User: This nanobody covers a patch of loops and helix on a thioredoxin domain-containing protein from Gammaproteobacteria. What does it touch there?

Target: MEALAHDDLHERLARARGVVLLLFTAVGCGVCRQMRAALTQCQALRVIEVDAGLDPALANEFDVFHLPALFVYRDGRYHGPLAVEPLPARIEAGLSALLAAPAQDPP

Starting nanobody: QVQLVESGGGLVQAGGSLRLSCAASGFTFSTYSAHWYRQAPGKEREWVAAIDAGGTRTHYADSVKGRFTISRDNAKNTVYLQMNSLKPEDTAVYYCNVNSYGGDGRRRGYWGQGTQVTVSA

Structure prediction before any mutation:
């Protein structure tokens, strides 16, 4: 998982090929640890992690009120938030559903 | 009791400067990120700037980059917004906001009551 500055994030997402998940976390968030573990068990996923405490502007931009928060990109296009339990099967099923729909305007 | 009190607003000519302050009390300010928002008449409240709890990273809306500087002094429980090269479109009520995420992942925060900034042409 990667940590990025605000200005670099949008450029990185726009250039990324394949599925990229944007994950918001914070220091001391126990449920965030569970999501990280579940994501490492999923295949063919790139995860970019944003610390909401260090990058509060990005957390505001994505309207993040609860952690962990996941947002889905494919080939530089936004596909929406992913609200699932931190289990690999649930993550993969949720991704398939979001990616079957058209890309959206970012939050 | 928790308080966020903004000050430093007022009337200024275009091209001028103002420095806003937000004094915090009643909670552990140093563990919260701090933000400035503004709301112009007839418009929705918009985000302006943010600074992390430790003061190591700052962030700005595109409309204010290069003109505004957010800073904080955790010893004084205060966050600042230095506003330079002010434009009439900067006219708004400016609000101080602080946030923290707990171990449960929930966002907690507080808002100030706002201070008016008016920039005349």
């Amino acid at each position: 998982m990667e940590a990025l500055a605000h200005d670099d994030l949008h450029e990185r997402l726009a250039r990324a090929r394949g599925v990229v998940l944007l994950l918001f976390t914070a220091v001391g968030c126990g449920v965030c640890r569970q999501m990280r573990a579940a994501l490492t068990q999923c295949q063919a996923l790139r995860v970019i992690e944003v610390d909401a405490g260090l990058d509060p502007a990005l957390a505001n931009e994505f309207d993040v009120f609860h952690l962990p928060a996941l947002f889905v990109y494919r080939d530089g296009r936004y596909h929406g938030p992913l609200a699932v339990e931190p289990l690999p099967a649930r993550i993969e099923a949720g991704l398939s559903a979001l990616l079957a729909a058209p890309a959206q305007d970012p939050p | 009791q928790v308080q966020l009190v903004e000050s430093g607003g007022g009337l200024v000519q275009a091209g001028g400067s103002l420095r806003l302050s937000c004094a915090a009390s009643g909670f552990t300010f140093s563990t919260y990120s701090a933000h400035w928002y503004r709301q112009a008449p007839g418009k929705e409240r918009e985000w302006v700037a943010a600074i992390d709890a430790g003061g190591t990273r700052t962030h700005y809306a595109d409309s204010v980059k290069g003109r505004f500087t957010i800073s904080r002094d955790n010893a004084k429980n205060t966050v600042y917004l230095q506003m330079n090269s002010l434009k009439p479109e900067d006219t708004a009520v400016y609000y101080c906001n602080v946030n923290s995420y707990g171990g449960d992942g929930r966002r907690r925060g507080y808002w100030g009551q706002g201070t008016q900034v008016t920039v005349s042409a």

Advisor: Its CDR1, CDR2 and framework meet the target around L54 to N60, while CDR3 reaches target G30, A52 and V64 to L67. Numbering is sequential along each chain. All structures and binding outcomes here are computed, not measured. Each round edits the template, the best binder so far.

User: Would you expect S33L+R107P to help the binder engage the target?

Advisor: Yes, it should help, and this becomes the template. In CDR1, position 33 trades target P56 for G53 and L54. In CDR3, proline keeps the packing against target F65 but loses arginine's hydrogen bonds. The pose shifts, with binder H35 now bonding to the target's G53 backbone. Better nonpolar fit may outweigh the lost bonds.

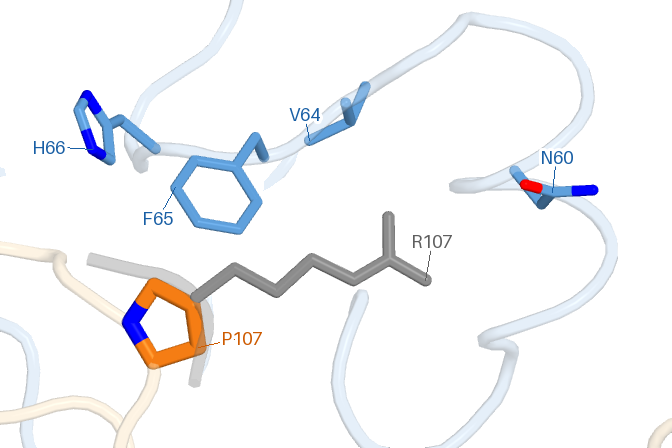
R107P near target N60, V64 and F65, with the old side chain gray, the new orange and target residues blue. Each close-up shows one of several predicted models, with close polar atoms joined by dashes; a bond that most other predictions lack is treated as absent in the text.

User: How does R57T+G102Y look for binding?

Advisor: Poor: predicted binding deteriorates sharply, leaving no reliable pose. In the template, CDR2's R57 forms a salt bridge with target D51, and CDR3's G102 grazes target G28 to G30. The shorter threonine, the bulkier tyrosine or both could be responsible.

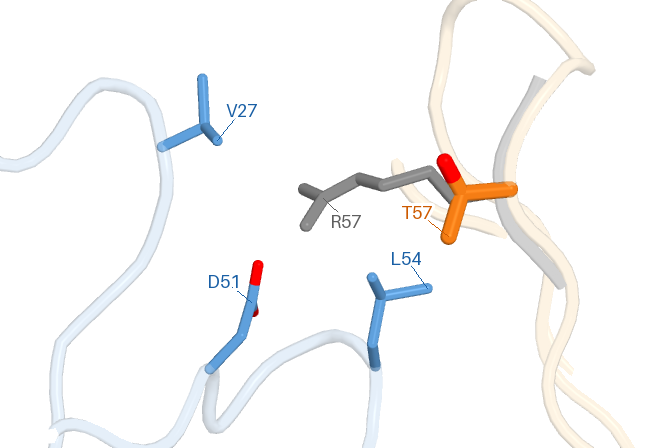
R57T laid onto the template's pose, near target D51 and L54.

User: Does G103D+R106Y give better affinity than the template has?

Advisor: Yes, better predicted affinity, so both edits stay. D103 retains backbone hydrogen bonds to target G30 and V31 and adds a salt bridge to target R33. Y106 rests against target F65 as well as H66. Charge pairing and aromatic packing could each contribute.

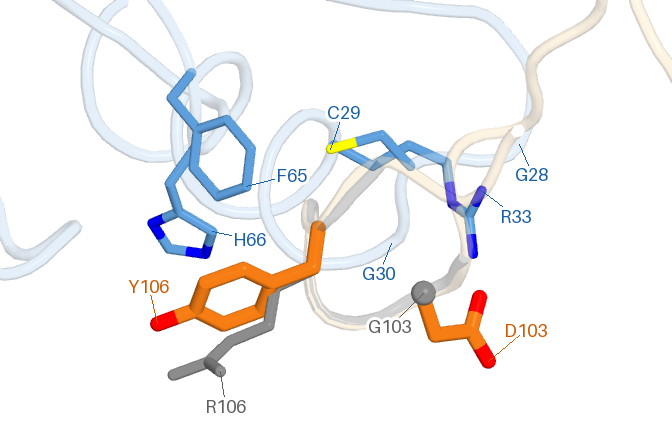
G103D+R106Y near target G30, R33, F65 and H66.

User: Statement: G102D would impair recognition of the target. True?

Advisor: Not true; recognition is predicted to improve, and D102 joins the template. Like glycine, it only brushes target G28 to G30, so its own contacts don't explain the gain. Neighboring binder D103 swaps packing on target G30 for another hydrogen bond, perhaps reflecting a subtly adjusted loop.

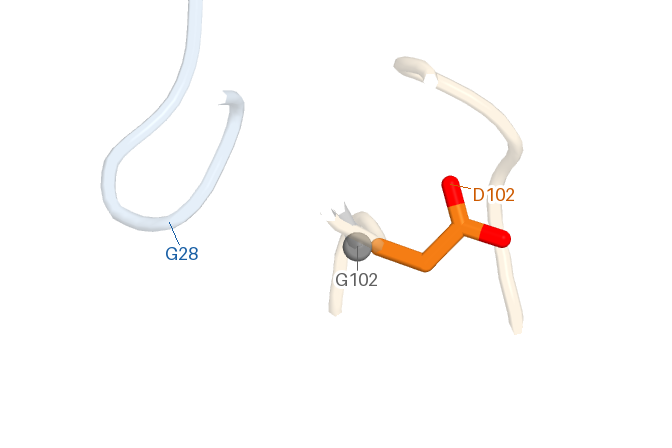
G102D beside target G28.

User: Is binding enhanced by L33H?

Advisor: No, diminished in the prediction. Histidine still meets target G53 and L54 and adds a hydrogen bond to D51. However, binder A50 loses target L54, and binder W47 loses target P56 and A57. The ring may disturb nearby packing more than its new bond repays.

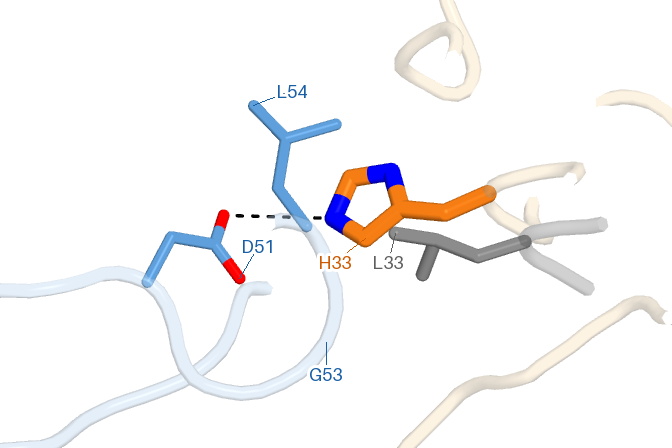
L33H near target D51, G53 and L54.

User: Y101K+G105I: keep or toss?

Advisor: Toss; modelled binding worsens greatly, and no convincing pose emerges. In the template's CDR3, Y101 lies against target A26 and L67, while G105 bonds backbone to backbone with L67. Lysine brings charge to a nonpolar spot, and isoleucine may crowd that close backbone approach.

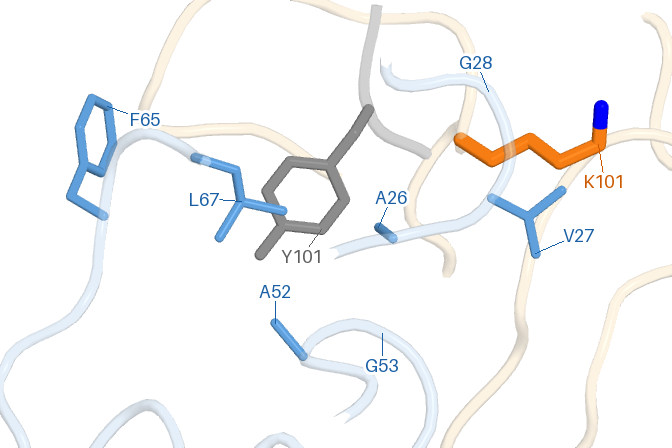
Y101K laid onto the template's pose, near target A26 and L67.

User: Would you expect H59Y+G105W to help engagement?

Advisor: No, it should hinder it severely, with no dependable pose. CDR2's H59 ordinarily touches target H6 and L54 and hydrogen-bonds to D55. Tyrosine may fit badly there, but replacing G105 is a suspect shared with the previous round.

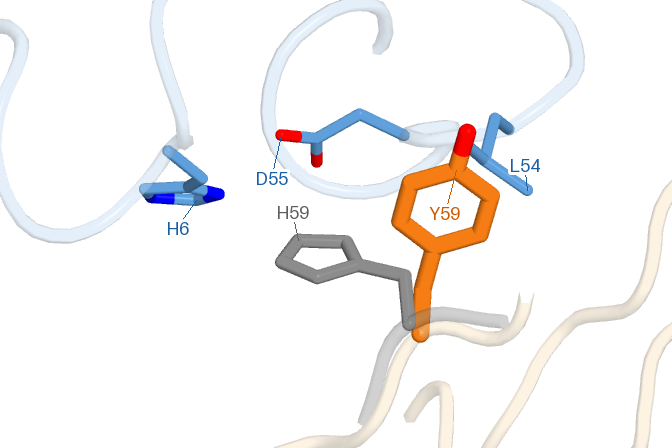
H59Y laid onto the template's pose, near target H6, L54 and D55.

User: How does G105V+P107G look?

Advisor: Poor; computed binding falls steeply, and the pose is uncertain. Valine adds branching where the binder meets target L67, while glycine removes the proline ring resting on target F65 and probably loosens CDR3.

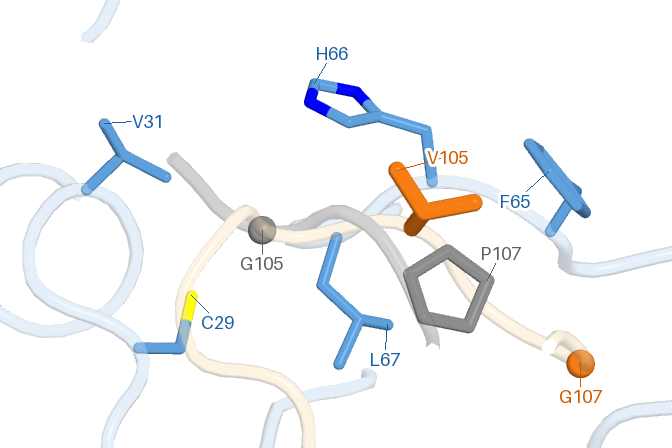
G105V+P107G laid onto the template's pose, near target F65, H66 and L67.

User: Does R57Q+D104L give better affinity?

Advisor: No, poorer predicted affinity. Neutral glutamine loses the salt bridge to target D51 and scarcely reaches L54. In CDR3, L104 preserves the backbone bond to target H66. The visible losses point toward position 57, though neither edit is isolated.

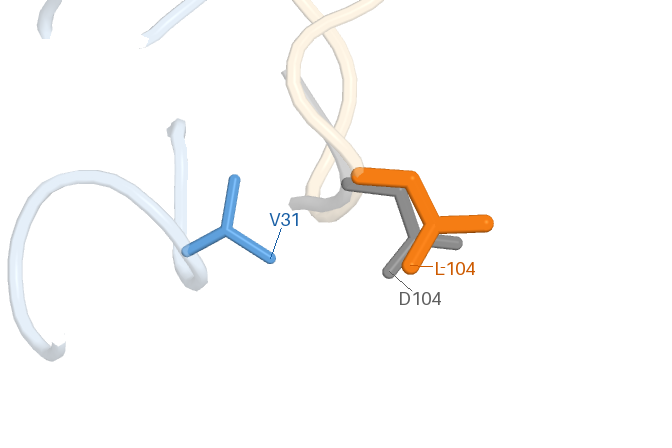
D104L beside target V31.

User: Statement: L33N+S100R would impair recognition. True?

Advisor: Not true; predicted recognition improves, making this the template. N33 touches only target G53, while binder H35 and D52 pick up target L54, and binder N99 bonds to the target's G53 backbone. Asparagine may let its neighbors settle closer. Position 100 in CDR3 has no lasting target contact before or after, so any contribution from it is unexplained.

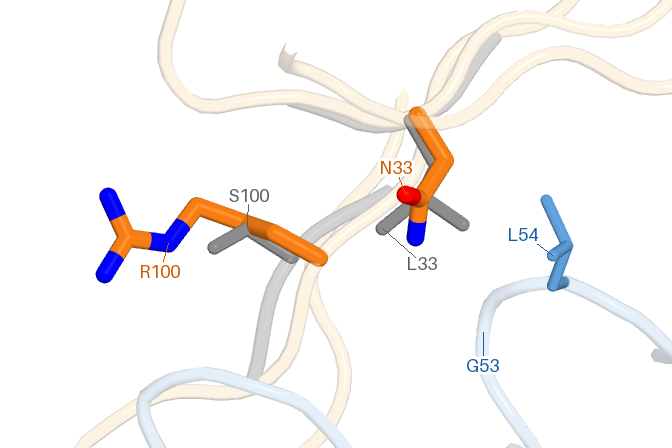
L33N+S100R with target G53 and L54.

User: Is binding enhanced by R57T+D103I?

Advisor: No, essentially unaltered in the prediction, so the template stands. T57 gives up the salt bridge to target D51, while I103 retains the backbone-to-backbone bonds with target G30 and V31. That bridge appears dispensable here, unless isoleucine compensates.

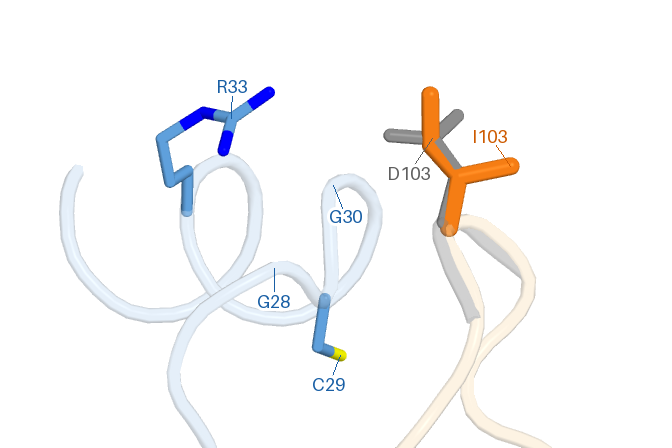
D103I near target G28, C29, G30 and R33.

User: I51L+N99R: keep or toss?

Advisor: Toss; predicted binding worsens. Either residue at CDR2 position 51 only skims target L54. At the base of CDR3, arginine loses asparagine's packing and hydrogen bond with target G53 and merely grazes P56. It is probably too long for that spot.

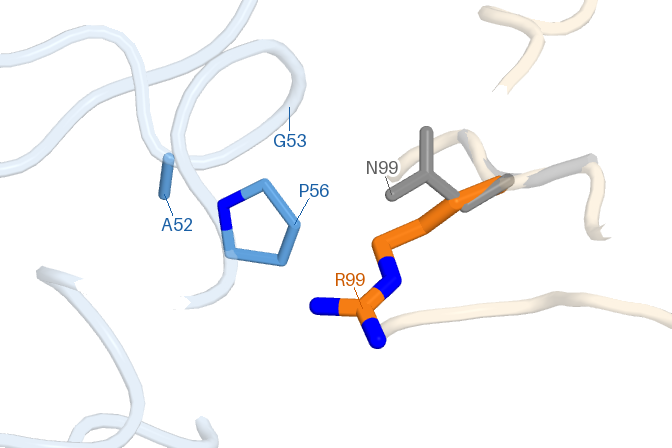
N99R near target A52, G53 and P56.

User: Would you expect D103E+D104I to help engagement?

Advisor: No, modelled engagement seems unaffected, and the template is retained. Position 103 keeps its backbone pairing with target G30 and V31, and 104 with target H66. Main-chain bonding plausibly explains why different side chains are tolerated.

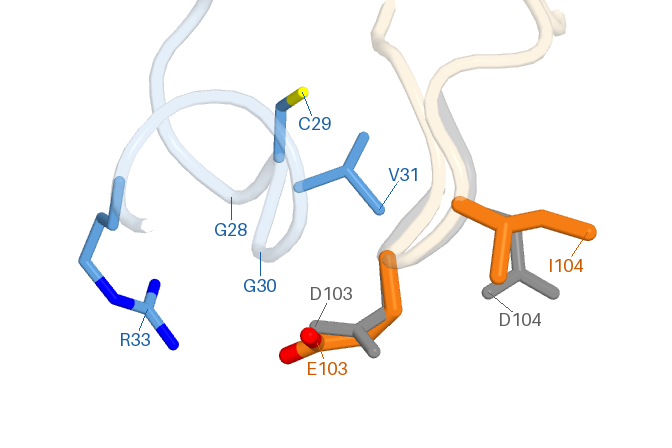
D103E+D104I near target G30, V31 and R33.

User: How does I51L+T58E look?

Advisor: Unremarkable, with predicted binding about unchanged, so neither is adopted. L51 still only brushes target L54, and CDR2 position 58 makes no consistent contact either way. This suggests N99R caused the earlier decline alongside I51L.

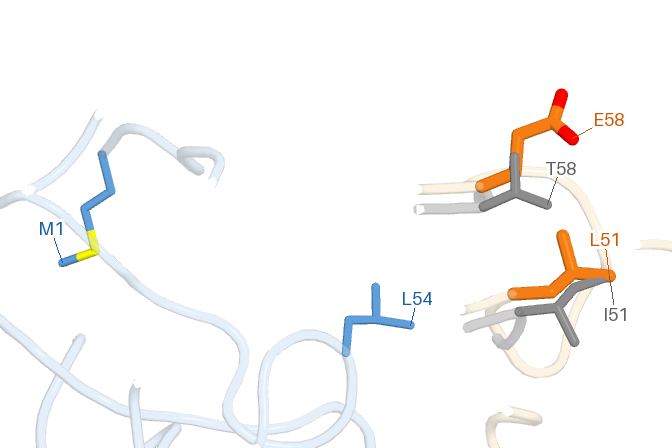
I51L+T58E with target M1 and L54.

User: Does G105T give better affinity?

Advisor: No, far poorer predicted affinity, without a credible pose. This edit isolates the glycine that bonds to target L67. A side chain probably either collides with the target or disfavors the backbone shape needed, which fits the isoleucine, tryptophan and valine variants too.

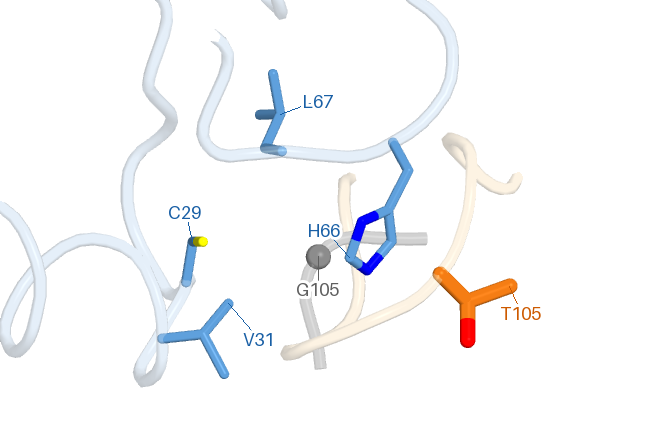
G105T laid onto the template's pose, near target V31, H66 and L67.

User: Statement: Y101F+D102Y would impair recognition. True?

Advisor: True, predicted recognition is impaired, so the template stays. F101 preserves tyrosine's packing against target A26, A52, G53 and L67, and Y102 hardly touches the target. Binder Y106 and P107 both lose target F65, suggesting CDR3 shifts, though either edit might cause that.

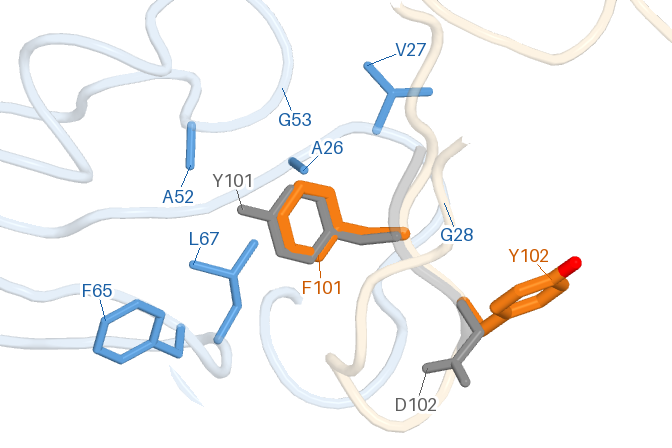
Y101F+D102Y near target A26, G28, A52 and L67.

User: Which design is best overall, and what does this target want?

Advisor: The template from round ten, carrying S33N+S100R+G102D+G103D+R106Y+R107P, has a confidently modelled interface and far better predicted binding than the start.

Its sequence: QVQLVESGGGLVQAGGSLRLSCAASGFTFSTYNAHWYRQAPGKEREWVAAIDAGGTRTHYADSVKGRFTISRDNAKNTVYLQMNSLKPEDTAVYYCNVNRYDDDGYPRGYWGQGTQVTVSA

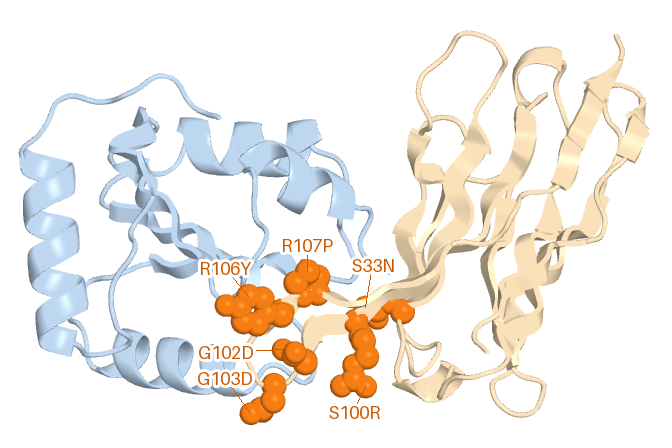
The final complex, target pale blue and binder pale orange, with side chains that differ from the start as orange spheres.

The predictions favor a CDR3 that pairs backbones with the target: position 103 with target G30 and V31, 104 with H66, and 105 with L67. Positions 103 and 104 accept varied side chains, but 105 calls for glycine. Around them, the favored design has aspartate at 102, an aromatic ring at 101 against target A26, A52 and L67, and Y106 and P107 over target F65.

At target G53, the predictions favor compact polar residues, binder N33 and N99, with H35 alongside. Binder A50, D52, R57 and H59 surround target L54, though R57's salt bridge seems optional. They argue against histidine at 33 and any side chain at 105 and, less certainly because those edits come in pairs, against arginine at 99, lysine at 101 and tyrosine at 102.